# Tuning a minibinder against a DUF5119 protein

The target is a DUF5119 domain-containing protein from Bacteroidales, and its sequence here may cover just one domain. The binding site is a face of beta strands edged by loops.

Target sequence: MKKQLYILMYGAISALLLASCVKDEVYNTSHPDKGAVSIHVNLPQGMGDYTVEIDGQSVQGSGATIVYPTLLSPGEHNLLMYNHPDGLTIADGIARVNAMADTQSNGNVILPMPGCLYSVSTTCTVTADDTVHIELDPLRRMRDLHFELTVAEGDPERIASVEGVLSGIAGTYTLATESPSREPMTTAPTFTRDGNRVTADTRLLGTADEAQILVLTLRFTDGKVQTIENDLTEMLRTFNTDMQTPLKISGTLLTPTAANPGTATITDWQVQEVVDITIK

Starting binder, 67 residues: MMTDEERKEAMAILLKTNMKRTNKDKETLIEEHKKTSDPEEKAEIYEEFLLAAKRYQFLLEKLRKLQ

In silico complex, binder last:
Amino acid sequence: MKKQLYILMYGAISALLLASCVKDEVYNTSHPDKGAVSIHVNLPQGMGDYTVEIDGQSVQGSGATIVYPTLLSPGEHNLLMYNHPDGLTIADGIARVNAMADTQSNGNVILPMPGCLYSVSTTCTVTADDTVHIELDPLRRMRDLHFELTVAEGDPERIASVEGVLSGIAGTYTLATESPSREPMTTAPTFTRDGNRVTADTRLLGTADEAQILVLTLRFTDGKVQTIENDLTEMLRTFNTDMQTPLKISGTLLTPTAANPGTATITDWQVQEVVDITIK
Amino acid sequence: MMTDEERKEAMAILLKTNMKRTNKDKETLIEEHKKTSDPEEKAEIYEEFLLAAKRYQFLLEKLRKLQ
Repeated sequence: MKKQLYILMYGAISALLLASCVKDEVYNTSHPDKGAVSIHVNLPQGMGDYTVEIDGQSVQGSGATIVYPTLLSPGEHNLLMYNHPDGLTIADGIARVNAMADTQSNGNVILPMPGCLYSVSTTCTVTADDTVHIELDPLRRMRDLHFELTVAEGDPERIASVEGVLSGIAGTYTLATESPSREPMTTAPTFTRDGNRVTADTRLLGTADEAQILVLTLRFTDGKVQTIENDLTEMLRTFNTDMQTPLKISGTLLTPTAANPGTATITDWQVQEVVDITIK
Repeated sequence: MMTDEERKEAMAILLKTNMKRTNKDKETLIEEHKKTSDPEEKAEIYEEFLLAAKRYQFLLEKLRKLQ
């Protein structure tokens, strides 16, 4: 109901803005029982090329304006728009994060930092012998999660590597419902160390119906290996409610010393939203 | 890069931790079911319990295959 009123009002405004594209009316003169669709996409930075699907038929786009190449019957039509980010496979209305290449992981470990999915699902109402003008505002469907561990005890130079796996992550996204899968997958964030700082970036479709457990494997220069298990579920409980704002999780990494020779631990976990204040 | 043995160990830790958490969820749902008298609410709690039980069995099977 509200969408039809918005589309009709918006279509009238868009028709005035696209007056120079009046040539499209020529395609309607031989088929007065059908209508055309003209699409304006408000392109997000980094989205790249995209697909528009109407009723299971598709057209590829790269610029802000597309005239849909097929005339459509009068009435309401479903429309999907989505980009083609690296590391995702999109088919049959489902975007899937590709699995990491691993002979022993059974394909349950997905890429930690794929390209970002943008999409919109909406409807358009076609009028016979006319052109409807619609405006699409694609939204980010993945949220960036940054890990930052600060070594506050022990010698950071003794850390040869840090590797992680994170559970309870959505592996697919349903374009039509604009929702991530509740079926859980695991990802493996790539940790790097620079001085006393150990960081990783990941880009996630969302959290799923399983706990978000981070298991870190620390390898020391003497060859010893320690694991640290942390349940991040509470800190991530609202992850899916704001996909537009990056999230940072930080903690204090305590590694063994001669005075404190036990197992490494992480304390003082904090979660915060990252606000990008860009100066023009 | 993790070795196959290190990844297998990390995945086993993930699965065991998720199983422990899922069992706590099942116990909580049993207690909620006991305390709730509304038939519709009890049915909803029972459905959540069945989902948790299925999740536990799925995790257990994954752990067994990992060995």

The target's strands present V165, S167, T186, I213 and V215, flanked by charged residues such as E163, R219, E229 and D231. Nearby loops carry N106, E183, D209 and E210. The binder meets this surface mainly with helix 1, and helix 2 reaches the loops.

All structures and changes in binding here come from computation, not experiment. Each round alters the reference, the best design so far, and is compared with it.

## Round 1: R55N

Binder R55, on helix 2, hydrogen-bonds to the backbone of target D209. What happens with asparagine there?

Result: The variant ranks lower. N55 makes no lasting target contact, probably because it is too short to reach the loop.

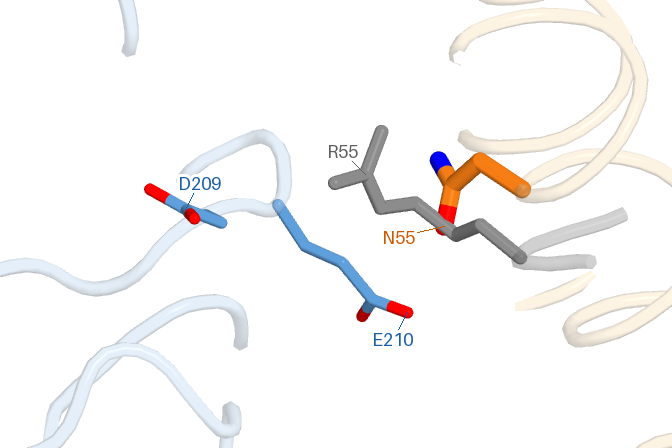
R55N near target D209 and E210, with the old side chain gray, the new one orange and target residues blue. Only one of the repeated predictions is pictured each time, with dashes for its possible hydrogen bonds; some don't hold up in repeat predictions, and the text doesn't count them.

## Round 2: I13T, L15Y, K62L

Binder I13 rests against target V215, T227 and E229, L15 has no regular contact, and K62 grazes target N108. How do these substitutions fare together?

Result: Predicted affinity falls sharply, and the binder cannot be placed reliably. Losing isoleucine's nonpolar bulk is a plausible cause, but none of the substitutions is tested alone.

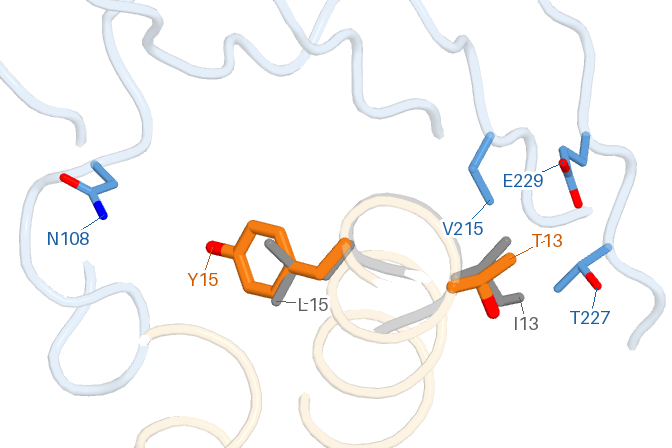
I13T and L15Y overlaid on the earlier pose, with target N108, V215, T227 and E229.

## Round 3: N18Q, L51R, F58K

Binder N18 hydrogen-bonds to target S167 and the A211 backbone and touches E210. L51 and F58, on helix 2, make no steady contact. What does this set do?

Result: It ranks higher and becomes the reference. Q18 keeps those hydrogen bonds, adds one to E210 and nestles against A211 and I213. K58 forms a salt bridge with target E183, while R51 sits near the like charge of target R182. Glutamine's reach and the new charge pair may both help, though their shares cannot be separated.

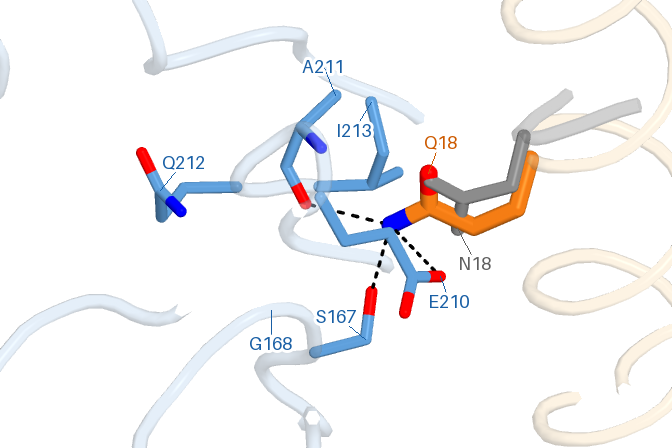
N18Q among target S167, G168, E210, A211, Q212 and I213.

## Round 4: R7M

Binder R7, early in helix 1, lies against target N106. How does methionine compare?

Result: Predicted affinity rises, and M7 is carried forward. It still touches N106 and in this model also reaches target V165. A flexible, uncharged chain probably suits the edge of the nonpolar patch better.

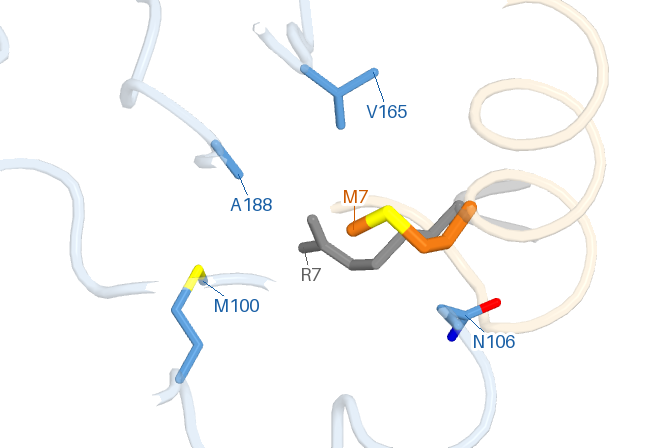
R7M with target M100, N106, V165 and A188.

## Round 5: L14A

Binder L14 sits mid-interface against target V165, S167 and V215. What follows from trimming it to alanine?

Result: The design ranks far lower. A14 touches only I213. Binder A10 now meets V165 and V215, but M7 leaves N106, M11 leaves T186, and Q18 loses its hydrogen bond to E210. Leucine appears to fill a central space that a methyl group cannot.

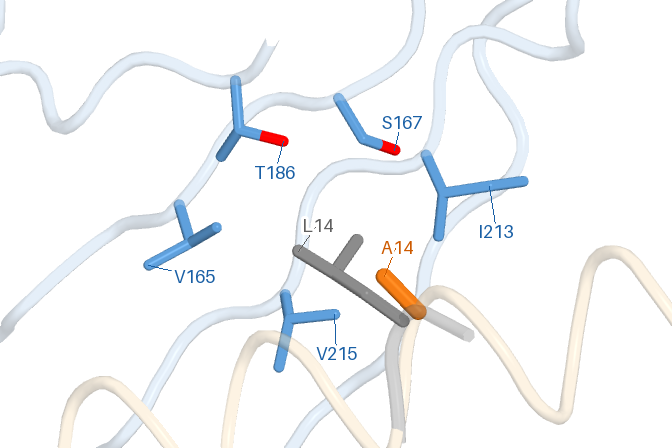
L14A over target V165, S167, T186, I213 and V215.

## Round 6: L59K

Binder L59, on helix 2, only brushes target E210. What does lysine do beside this acid?

Result: Predicted affinity drops steeply. K59 does form a salt bridge with E210, but binder Q18 loses its hydrogen bond to that residue and its fit against A211, and M7 leaves N106. The new pair may come at the expense of Q18's network.

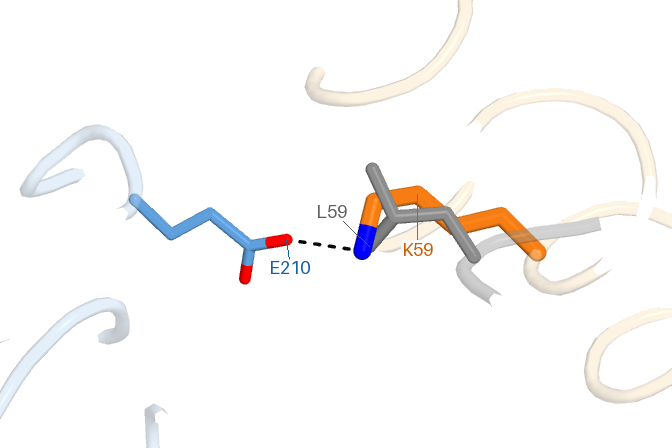
L59K beside target E210.

## Round 7: T17A

Binder T17, on helix 1, touches target I213 and hydrogen-bonds to E229. How does alanine fare?

Result: This variant ranks higher and is the new reference. A17 keeps the I213 contact without the hydrogen bond, and binder E6 settles against target R219. Alanine favors helices more than threonine does, which may outweigh the lost bond.

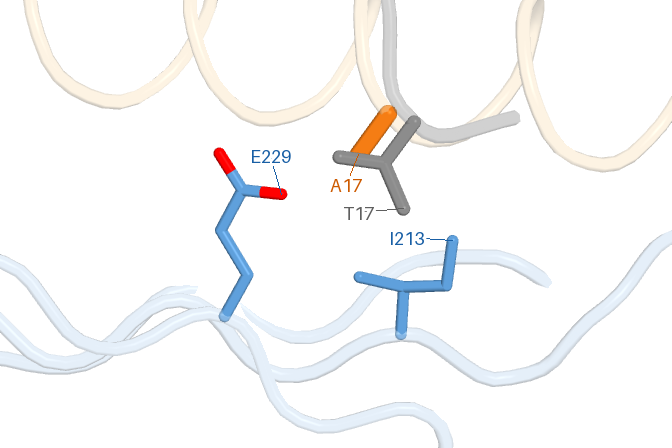
T17A with target I213 and E229.

## Round 8: Q18W

Binder Q18 hydrogen-bonds to target S167, E210 and the A211 backbone, and touches I213. What changes with tryptophan?

Result: Predicted affinity falls. W18 contacts S167, P184, E210 and I213 but makes none of those hydrogen bonds. Binder R55 gains a salt bridge to E210 while losing its bond to the D209 backbone, and K58 parts from E183. Bulk seems a poor replacement for polar pairing here.

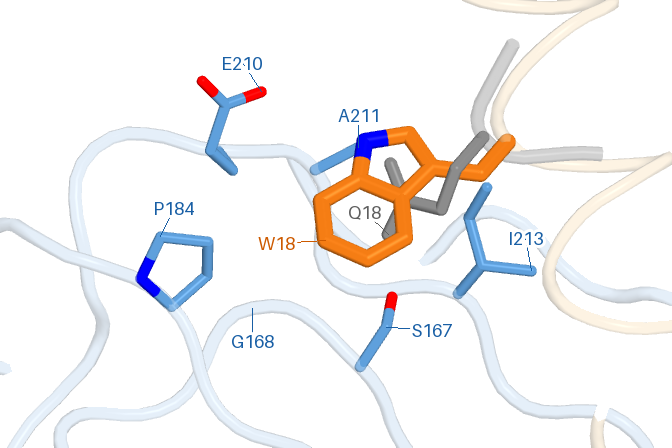
Q18W among target S167, G168, P184, E210, A211 and I213.

## Round 9: M7I, L59R, K62R

Binder M7 rests on target N106, while L59 and K62 lightly touch target E210 and P184, respectively. What is the combined effect?

Result: The variant ranks much lower. I7 only skims N106 and V109, and R62 grazes N108. R59 pairs with E210 as Q18 loses its hold on A211. This echoes L59K and casts suspicion on the positive charge at 59, although the other substitutions may contribute.

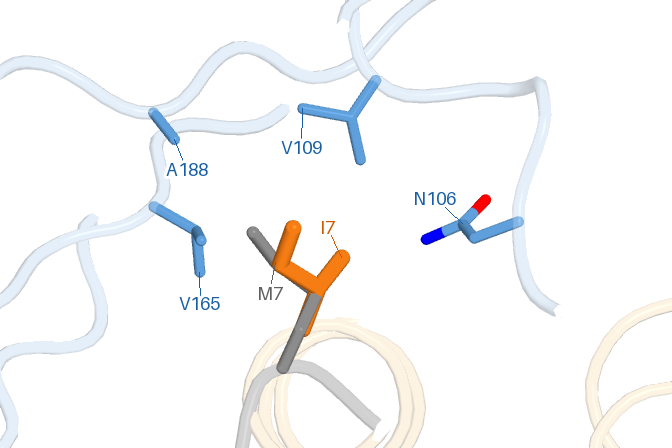
M7I with target N106, V109, V165 and A188.

## Round 10: L59F

Binder L59 makes only glancing contact with target E210. What about a larger nonpolar side chain?

Result: The design ranks lower. F59 leans on E210, Q18 loses contact with that residue, and binder R21 loses a hydrogen bond to target T233. Every replacement tried at 59 engages E210 more and accompanies lost Q18 contacts, suggesting that leucine's merit is leaving room.

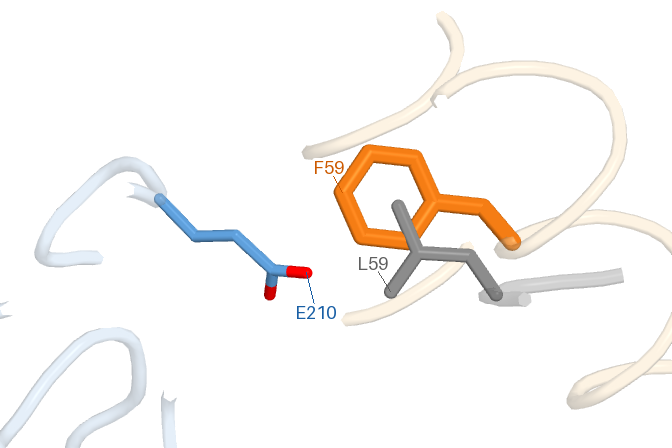
L59F beside target E210.

## Round 11: M2A, E6R, R55G

Binder M2 touches target E163, and E6 forms a salt bridge with target R219. R55 holds D209 by a salt bridge and a backbone hydrogen bond, and touches E210. How does changing all three turn out?

Result: Predicted affinity declines. A2 loses contact and G55 scarcely reaches E210. R6 pairs with E163 but sits against the like-charged R219. Any of these could contribute, and the loss at 55 agrees with round 1.

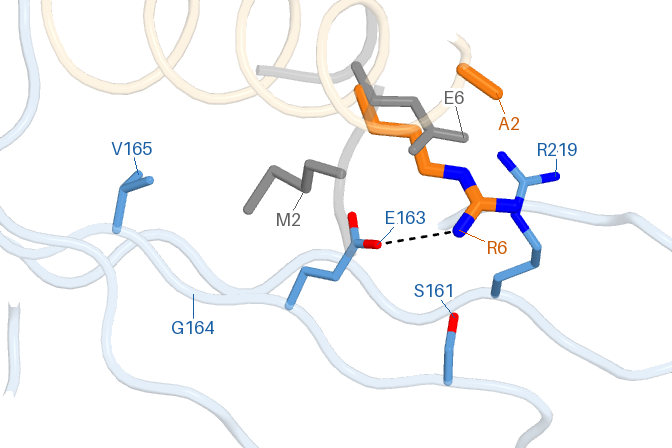
E6R and M2A near target S161, E163, G164, V165 and R219.

## Round 12: L14R

Binder L14 lies against target V165, S167, I213 and V215. What happens with arginine in its place?

Result: The variant ranks far lower, and the binder adopts a different pose in which R14 has no stable contact. Burying a charge on this largely nonpolar patch is probably too costly.

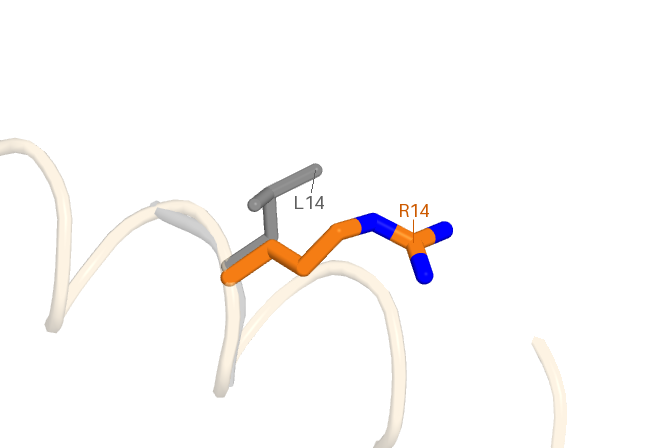
L14R, with the old binder overlaid on the new pose and no target residue near enough to draw.

## Round 13: M2Q, R55E, K58S

Binder M2 touches target E163, R55 engages D209 and E210, and K58 pairs with E183. Where do these substitutions lead?

Result: Predicted affinity falls a long way. The pose changes, and none of the new residues holds a contact. Removing positive charges and adding a negative one opposite acidic loops is a likely cause, though the individual effects are unresolved.

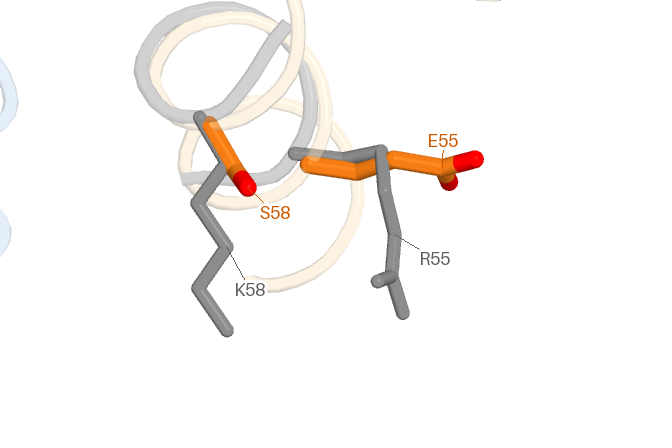
R55E and K58S, with the old binder overlaid on the new pose and no target residue near enough to draw.

## Round 14: A10L, R55E, L66A

Binder A10 touches target V165, R55 engages D209 and E210, and L66 rests on N106. How does this combination rank?

Result: Far lower, with an altered pose and no lasting contact from the new residues. Sharing R55E with round 13 points to charge repulsion, but crowding at 10 or the lost contact at 66 could also matter.

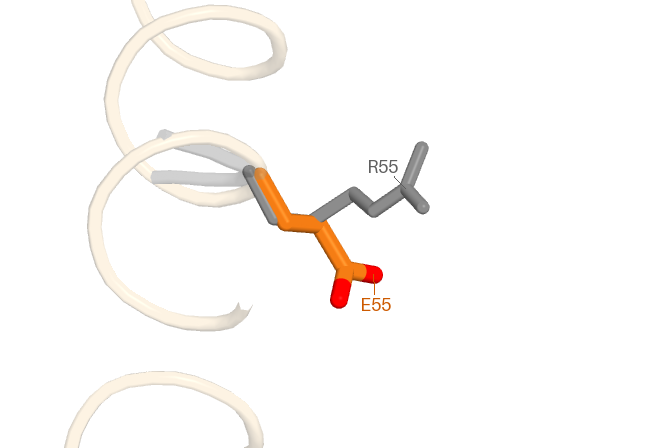
R55E, with the old binder overlaid on the new pose and no target residue near enough to draw.

## The final design

The best design comes from round 7 and carries R7M, T17A, N18Q, L51R and F58K. It ranks far higher than the start, and its interface is predicted with confidence.

Final sequence: MMTDEEMKEAMAILLKAQMKRTNKDKETLIEEHKKTSDPEEKAEIYEEFLRAAKRYQKLLEKLRKLQ

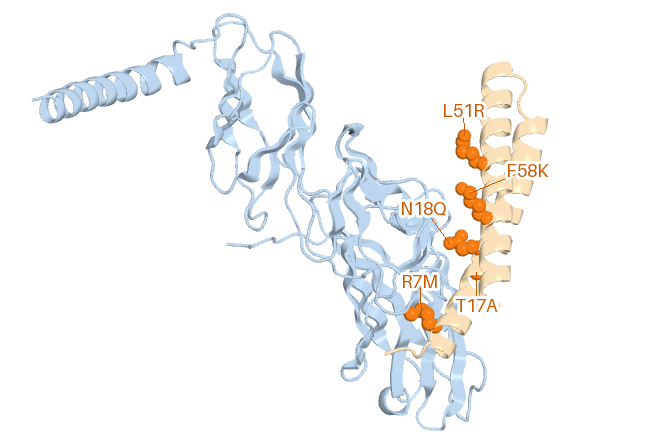
The final complex, with the target pale blue, the binder pale orange and side chains that differ from the start as orange spheres.

## What does this target want from a binder?

The predictions favor a nonpolar center on helix 1. Binder L14 covers target V165, I213 and V215, with A10, M11 and I13 around it. Methionine is preferred to arginine at 7, and alanine to threonine at 17.

Around this center, they favor polar side chains with enough reach. Binder Q18 bonds to target S167, E210 and A211, and R55 holds D209. The best design also pairs binder E6, R21 and K58 with target R219, D231 and E183, respectively, though these pairs are not tested individually.

The predictions argue against shrinking or charging position 14, putting tryptophan at 18, and placing short or acidic residues at 55. At 59 they favor leucine over positive or aromatic side chains, even when a replacement offers a new salt bridge.